# An antibody Fv against a DUF732 domain: what does each side chain do?

What is the target? It is a DUF732 domain-containing protein from Mycolicibacterium holsaticum, and the sequence here may be one domain of it.

Target sequence: MAVLALAAAPLAGADADDDFLDALADGGLSFPPAAVDNVIGGGHSVCQGWSAGDSYSDRVTDVAANIGGSQSLARIFVDAATNTLCPEYQSELP

What is set against it? An antibody Fv, one heavy-chain and one light-chain variable domain, each numbered sequentially from its first residue.

Starting heavy-chain and light-chain sequences: VH: QVQLQESGPELVKPGASVKISCKASGYTFTLSAFSWVKQSNGKSLEWIGIIDALFGNVNYNQKFKGKATLTVDQASSTAYMQLNSLTSEDSAVYYCVRFGYIPPQYAYWGQGTTLTVSS VL: DIVLTQSPSSIYASLGERVTLTCKASQDIRKRLNWFQQKPGKSPKTLIYRASNLADGVPSRFSGGGSGQDYSLTISSLEFEDIGIYYCLQHRSVPLTFGGGTRLEIK

Predicted complex (target, then binder):
Amino acid sequence: MAVLALAAAPLAGADADDDFLDALADGGLSFPPAAVDNVIGGGHSVCQGWSAGDSYSDRVTDVAANIGGSQSLARIFVDAATNTLCPEYQSELP
Amino acid sequence: QVQLQESGPELVKPGASVKISCKASGYTFTLSAFSWVKQSNGKSLEWIGIIDALFGNVNYNQKFKGKATLTVDQASSTAYMQLNSLTSEDSAVYYCVRFGYIPPQYAYWGQGTTLTVSS
Amino acid sequence: DIVLTQSPSSIYASLGERVTLTCKASQDIRKRLNWFQQKPGKSPKTLIYRASNLADGVPSRFSGGGSGQDYSLTISSLEFEDIGIYYCLQHRSVPLTFGGGTRLEIK
Repeated sequence: MAVLALAAAPLAGADADDDFLDALADGGLSFPPAAVDNVIGGGHSVCQGWSAGDSYSDRVTDVAANIGGSQSLARIFVDAATNTLCPEYQSELP
Repeated sequence: QVQLQESGPELVKPGASVKISCKASGYTFTLSAFSWVKQSNGKSLEWIGIIDALFGNVNYNQKFKGKATLTVDQASSTAYMQLNSLTSEDSAVYYCVRFGYIPPQYAYWGQGTTLTVSS
Repeated sequence: DIVLTQSPSSIYASLGERVTLTCKASQDIRKRLNWFQQKPGKSPKTLIYRASNLADGVPSRFSGGGSGQDYSLTISSLEFEDIGIYYCLQHRSVPLTFGGGTRLEIK
């Protein structure tokens, strides 16, 4: 996933990013400091996809392609990002 | 089952370089990060750095920047640490430590590589 | 750098006793704390990850807890095989740092 520095919506604060990483770890996805910036960028990209009107299925497919193909891990990622970084989109989750 | 096999003990002269290997198995290599840890006097643990196999990022402890170079080779499922310009201060046991991105995600430790630097 | 202070430095305890080790961080590490056991002559082994999660194959008498700056490892009933040195590690920020260790011995 690429970090989108030009997003119009405000980025979540440091606490929200940590909450995202905690939610990932609770779901079975842990990332070391070396990967954290990429992972956080991916989470914000999920949120930008919601504001652009992307479907849940589209977000999951995109994330799965970036983390080794697992649909179940991608759902954990999308759900964690949505619940922590952009909770206004929680109703879009199945 | 995650397994890490480090290269064997090294006896080297001051000024030389050494490349320690850590062959990983039982886990998807790219969903891993490999950390290296120095243990001196059988007790003192120092973190050297970490390389992420998924994104290719490396973080070094500033103390070891220029001393250590971390690389990975996905084709052989092996992490490497090169130590340069060796001195007797570099004599220690060196561990590779694998962190997984998915279960089992917690750290697995290699058996250790003893490095002795003497003239 | 985040400093981890482990206490006590040594514990001498009897079989079956409850033992508690502590690890205090110099700043909030948001449960990014691992506990390792190193038995004599062996490499370290993970016991607890992310403050409270038990690693596979680790006996249930081990438990971890804490948050913020204050963390603990508890052995509910000490066994002979628990002899060794226990280390904490924080992975909240670079550089990753270890505590100085707690040596556990059975009298």

And where does it sit? On the target, helical residues D15, D18, D19, D22 and D26 supply a strongly acidic face. Beside it runs a loop, G28 to P32, leading into P33 and A34, with N66, I67, G68 and L73 close by. In the starting model, light-chain arginines face the acids, while the heavy chain covers the loop and the residues after it.

Everything said here about structure and effect is computed by a prediction model, not measured, and real binding may differ.

Each variant is compared with the incumbent, the best design so far, and replaces it only if it comes out ahead.

## Light-chain R32K

Light-chain R32, in CDR-L1, forms salt bridges with target D18 and D22. Lysine keeps the positive charge. Is charge enough?

Not quite: the edit is predicted to impair binding, and the incumbent stays. K32 keeps the salt bridge with D22 but loses the one with D18. Arginine's broader charged group probably suits two neighboring acids better than lysine's single amine.

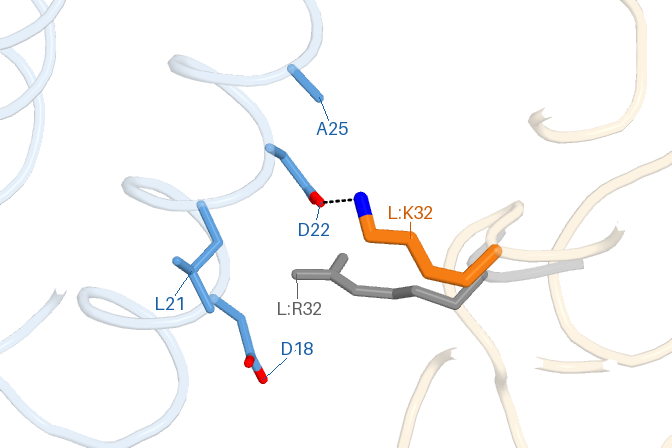
Close-up of light-chain R32K near target D18, L21, D22 and A25, with the old side chain in gray, the new one in orange and the target's residues in blue. Throughout, dashed lines are the polar contacts of just the one model drawn; some don't hold up in repeat predictions, and the text doesn't count them.

## Heavy-chain N57D

Heavy-chain N57, in CDR-H2, uses its side chain to hydrogen-bond to the backbone of target A34 and also to N38. Aspartate is almost the same size, but negatively charged. Does the swap pass unnoticed?

It is predicted to be deleterious, so N57 remains. The model offers no pose firm enough to show what D57 touches. A likely reason is that a charged carboxylate cannot replace all the hydrogen bonding of a neutral amide.

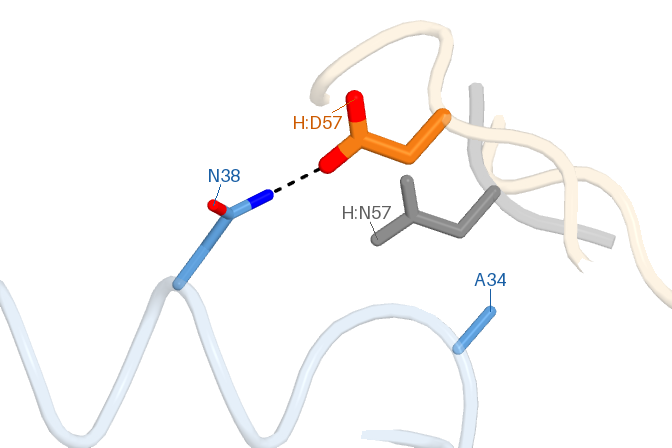
Close-up of heavy-chain N57D near target A34 and N38.

## Heavy-chain D52V + light-chain R30Y

Now two edits at once. Heavy-chain D52, in CDR-H2, packs against target A34 and A35. Light-chain R30, in CDR-L1, packs against D18 and makes salt bridges with D19 and D22. What if one becomes greasy and the other aromatic?

The pair falls far behind in the prediction, and neither edit is kept. With no trustworthy pose, the new contacts cannot be read. Losing R30's positive charge opposite the acids is a plausible cause, but the pair alone cannot divide the blame.

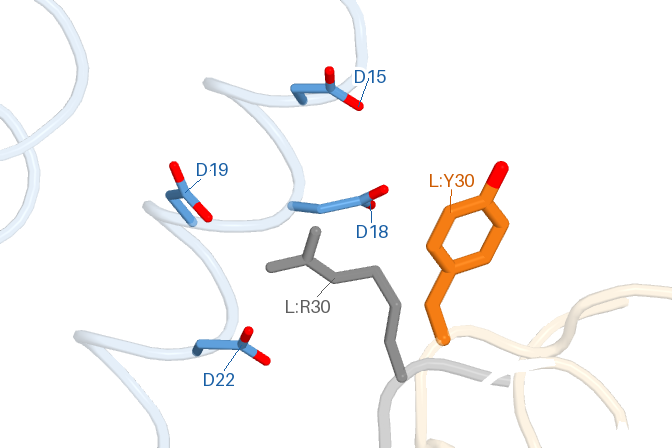
Close-up of light-chain R30Y, from the paired variant, near target D15, D18, D19 and D22.

## Heavy-chain Y101W

Heavy-chain Y101, in CDR-H3, packs on target F31 and P32, while its backbone hydrogen-bonds with the backbone of S30. Tryptophan is aromatic too, and larger. Is more surface better?

This edit is predicted to be strongly harmful, and Y101 stays. The model gives no reliable placement for W101. Perhaps the bulkier ring does not fit where tyrosine does, though without a dependable pose that remains a guess.

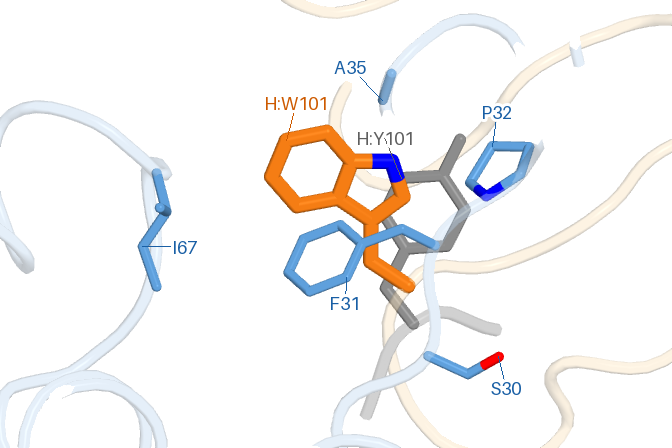
Close-up of heavy-chain Y101W near target S30, F31, P32, A35 and I67.

## Heavy-chain Q105E

Heavy-chain Q105, also in CDR-H3, hydrogen-bonds to target S30 and packs against it. Glutamate has a similar shape but adds a negative charge. Does S30 mind?

The prediction hardly moves: the edit is expected to be neutral, and the incumbent is retained. E105 still packs on S30 but no longer hydrogen-bonds to it. Elsewhere, the heavy-chain N57 bond to A34's backbone and the light-chain R32 salt bridge with D18 also drop out, as does heavy-chain F55's packing on A35. Why these losses cost so little is not clear from the contacts.

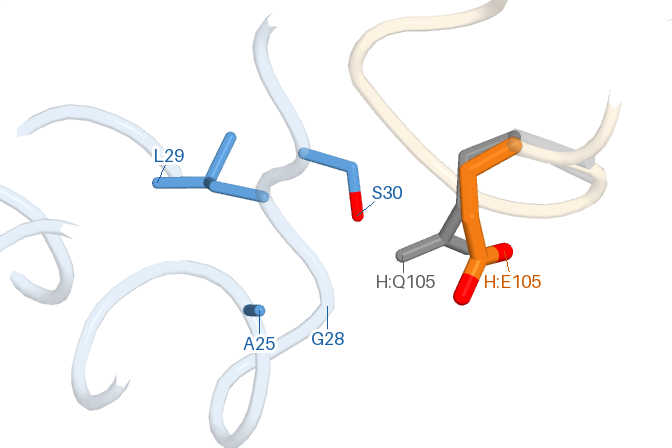
Close-up of heavy-chain Q105E near target A25, G28, L29 and S30.

## Heavy-chain V58I

Heavy-chain V58 belongs to CDR-H2 but has no steady contact with the target. Isoleucine adds just one carbon. Can a residue that doesn't touch the target matter?

Here it does: the edit is predicted to be beneficial, and I58 enters the incumbent. Yet I58 makes no steady target contact either, and heavy-chain D52 even loses its packing on A34. The contacts do not explain the gain; better packing inside the antibody is one possibility.

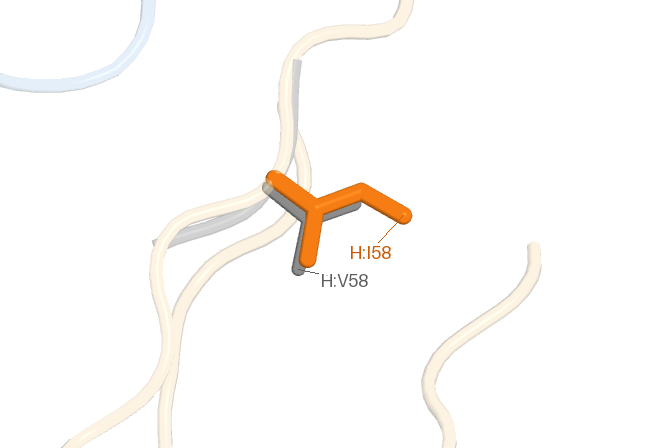
Close-up of heavy-chain V58I, with no target residue close enough to be drawn.

## Light-chain R30Y

Back to light-chain R30, this time alone. It still packs on target D18 and bridges D19 and D22. Was tyrosine a problem in its own right?

It was. The single edit is predicted to diminish binding greatly, so arginine stays. Y30 has no steady contact with the target. Heavy-chain I50 gains packing on A34, but heavy-chain N59 loses its hydrogen bond to A34's backbone and light-chain V94 its packing on P33. The simplest inference is that neutral tyrosine cannot replace arginine's charge pairing with the acids.

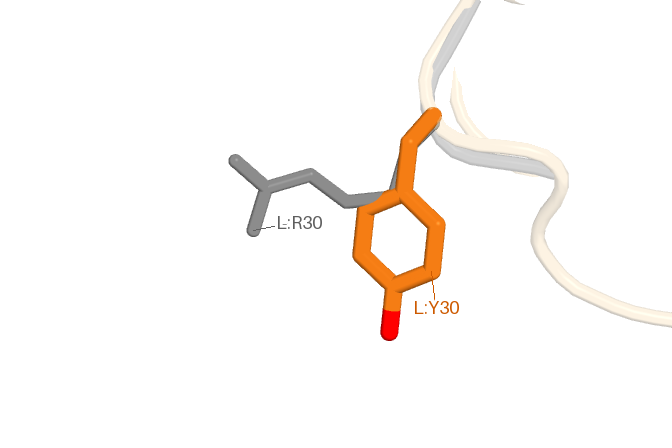
Close-up of light-chain R30Y, with the old binder laid onto the new pose and no target residue close enough to be drawn.

## Heavy-chain A33S

Heavy-chain A33, in CDR-H1, packs on target P32. Serine adds a small polar hydroxyl. Does that upset a contact with proline?

The edit is predicted to be harmless, no better and no worse, so A33 is kept. S33 has only a marginal contact with P32. Around it, heavy-chain I50 and D52 gain packing on A34 while N59 loses both its packing and its hydrogen bond there. These shifts may roughly cancel out.

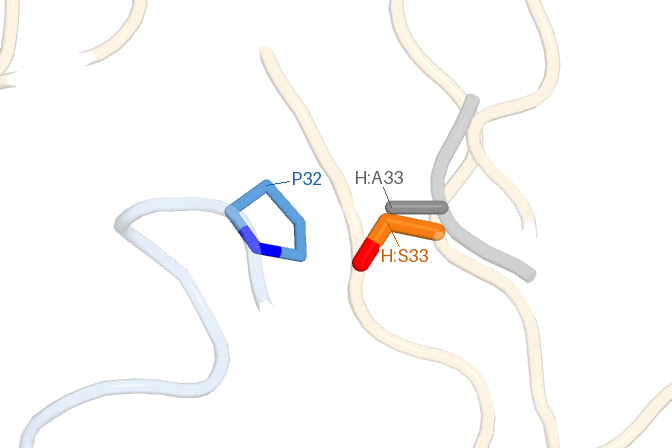
Close-up of heavy-chain A33S near target P32.

## Heavy-chain Y101H + light-chain R50G

Another pair. Heavy-chain Y101 holds its place over target F31 and P32, with the backbone bond to S30. Light-chain R50, in CDR-L2, packs on A25 and forms a salt bridge with D26. Can histidine and glycine stand in?

Together they come out far behind in the prediction, and both are dropped. No pose is secure enough to give new contacts. Glycine has no side chain to pair with D26, and histidine is a smaller ring than tyrosine, but the share of each edit is unknown.

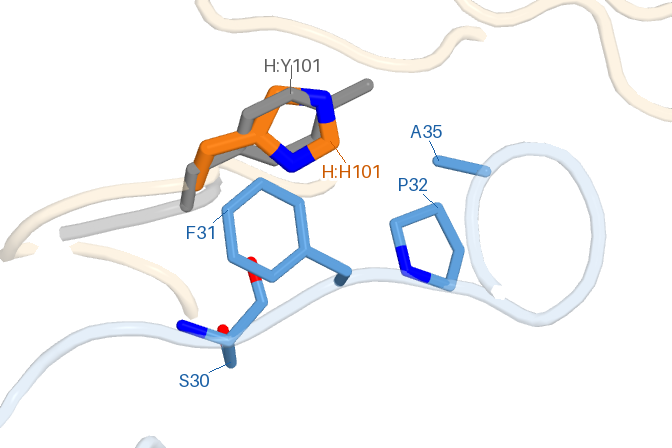
Close-up of heavy-chain Y101H, from the paired variant, near target S30, F31, P32 and A35.

## Heavy-chain P103S

Heavy-chain P103, in CDR-H3, packs on target G28. Serine is smaller and more polar. Is that contact worth having?

It seems so, since the edit is predicted to impair binding and proline remains. S103 only grazes G28. Less nonpolar surface against the loop is a reasonable explanation.

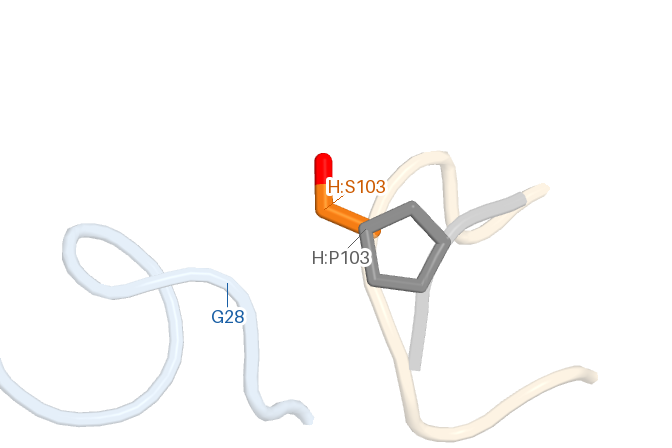
Close-up of heavy-chain P103S near target G28.

## Light-chain L96E

Light-chain L96, in CDR-L3, packs on target P33. Glutamate replaces a greasy side chain with a charged one. Should a proline contact suffer?

The contact does loosen, yet the variant is predicted to improve binding, and E96 joins I58 in the incumbent. E96 has only a slight contact with P33. Meanwhile heavy-chain F99 gains packing on S30, F31 and P32, and N59 loses its hydrogen bond to A34's backbone. The direct contact at position 96 does not account for the benefit.

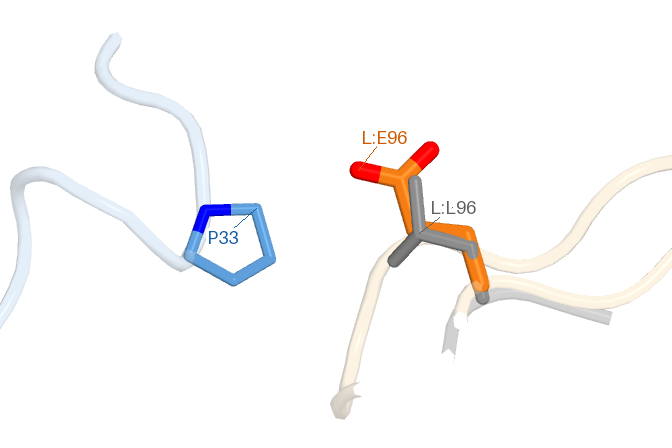
Close-up of light-chain L96E near target P33.

## Heavy-chain Y101W + light-chain R92S

Tryptophan returns at heavy-chain position 101, where tyrosine packs on target F31 and P32 and its backbone bonds with S30. With it, light-chain R92, in CDR-L3, gives up its salt bridge with D18 for serine. Does the changed background help?

No: the pair is predicted to be severely deleterious, and the incumbent holds. Neither new side chain can be placed with confidence. Y101W already did badly alone, while serine's lack of charge may add to the harm; this variant cannot show how much.

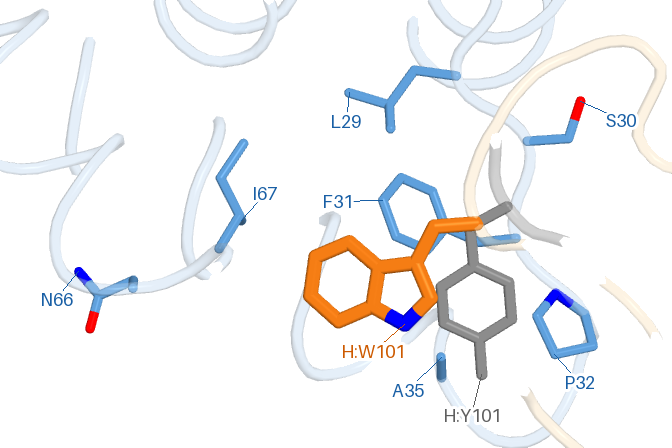
Close-up of heavy-chain Y101W, from the paired variant laid onto the earlier design's pose, near target L29, S30, F31, P32, A35, N66 and I67.

## Heavy-chain F99D + I102V

Two edits fall within CDR-H3. Heavy-chain F99 packs on target S30, F31 and P32, and I102 packs on L73. One becomes small and acidic, the other a shorter greasy residue. Is this a sacrifice of good contacts?

The pair comes out ahead in the prediction, and both edits are carried forward. D99 makes only slight contact with S30 and P32, as does V102 with G28 and L73, and heavy-chain F55 loses A35, N38 and V39. In return, heavy-chain L31 packs on L73, light-chain R30 gains a salt bridge with D18, and light-chain V94 packs on A34. Those gains may outweigh the losses, but which edit matters more is unresolved.

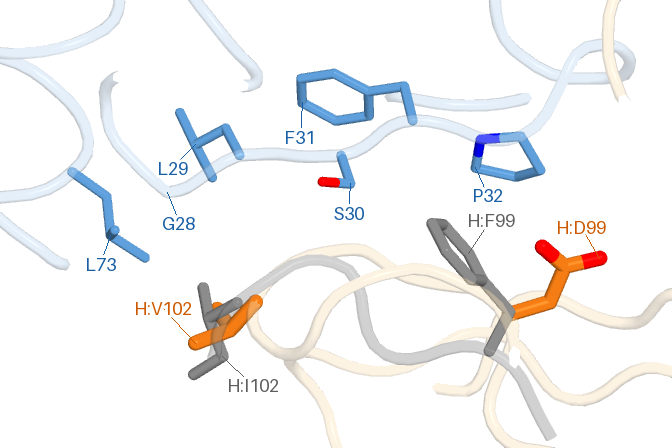
Close-up of heavy-chain F99D + I102V near target G28, L29, S30, F31, P32 and L73.

## Heavy-chain G100D

Heavy-chain G100, next to Y101, barely meets target S30. Aspartate brings a side chain and a negative charge. Is there room for it?

Apparently not: the edit is predicted to be very harmful, and glycine stays. D100 also makes only slight contact with S30, but the whole pose shifts. Heavy-chain L31 loses L73, light-chain R32 loses D18 and light-chain V94 loses A34, while heavy-chain F55 gains N38 and P103 gains G28. The added bulk and charge probably disturb the loop.

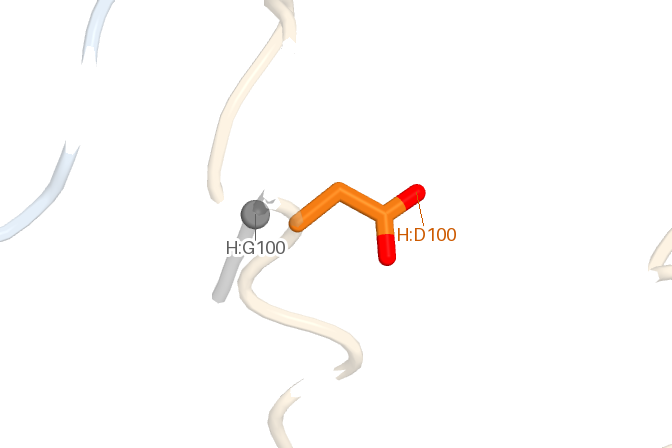
Close-up of heavy-chain G100D, with the old binder laid onto the new pose and no target residue close enough to be drawn.

## Heavy-chain Y106D

Heavy-chain Y106, late in CDR-H3, has no steady target contact. Can its large aromatic ring be exchanged for a small acid?

The model expects a large loss of binding, and Y106 remains. D106 does not touch the target steadily either. Still, heavy-chain L31 loses L73, Q105 loses S30 and light-chain R32 loses D18, despite new packing by heavy-chain A33 on P32 and by D52 and F55 on A35. Y106 may support the antibody's own structure, an indirect role the target contacts cannot confirm.

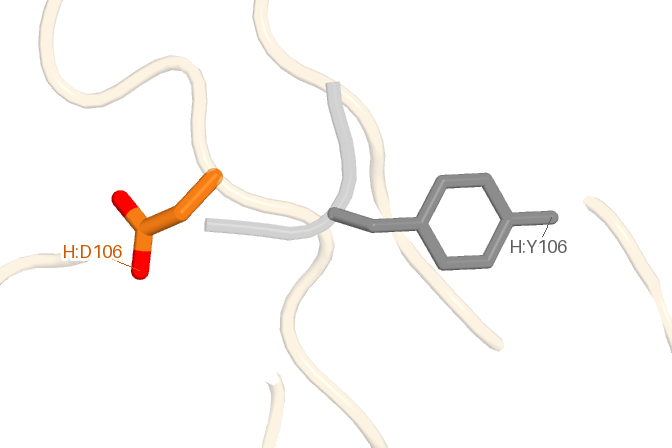
Close-up of heavy-chain Y106D, with no target residue close enough to be drawn.

## The design that remains

Which design stands at the end? The one carrying heavy-chain V58I + F99D + I102V and light-chain L96E, predicted to be far better than the start.

Final heavy-chain and light-chain sequences: VH: QVQLQESGPELVKPGASVKISCKASGYTFTLSAFSWVKQSNGKSLEWIGIIDALFGNINYNQKFKGKATLTVDQASSTAYMQLNSLTSEDSAVYYCVRDGYVPPQYAYWGQGTTLTVSS VL: DIVLTQSPSSIYASLGERVTLTCKASQDIRKRLNWFQQKPGKSPKTLIYRASNLADGVPSRFSGGGSGQDYSLTISSLEFEDIGIYYCLQHRSVPETFGGGTRLEIK

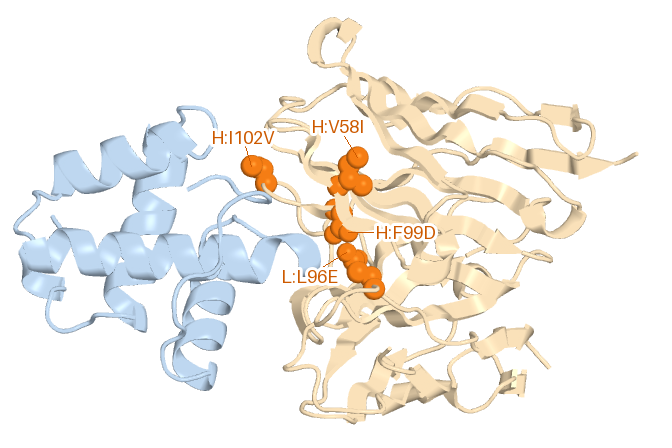
The whole final complex, with the target in pale blue, the binder in pale orange and the side chains that differ from the start as orange spheres.

## What does this target want from a binder?

First, positive charge opposite its acidic helices. The predictions favor arginine at light-chain positions 30 and 32: tyrosine at 30 fails even alone, and lysine at 32 falls short. Arginines 50 and 92 also pair with acids in the final model, but each was changed only alongside a Y101 edit, so their separate worth is unproven.

Second, a well-fitted CDR-H3 over the loop from G28 to P32. The predictions favor tyrosine at heavy-chain 101, with tryptophan clearly worse and histidine tried only in a pair. They also favor proline at 103, glycine at 100 and tyrosine at 106, even though the last two hardly touch the target or miss it.

Third, a neutral amide at heavy-chain 57, near A34 and N38. Positions 33 and 105 are more forgiving, at least of serine and glutamate.

Is negative charge, then, simply to be avoided? No. It is predicted to hurt at heavy-chain 57, 100 and 106, to make little difference at 105, and to help at light-chain 96. At heavy-chain 99 it belongs to a helpful pair, so its own effect is open. Position decides.

Last, does a better design need more direct contacts at the edited residue? V58I gains without any, and L96E gains while loosening one. What the predictions favor is keeping the arginines and the CDR-H3 framework intact, then testing quieter positions one at a time.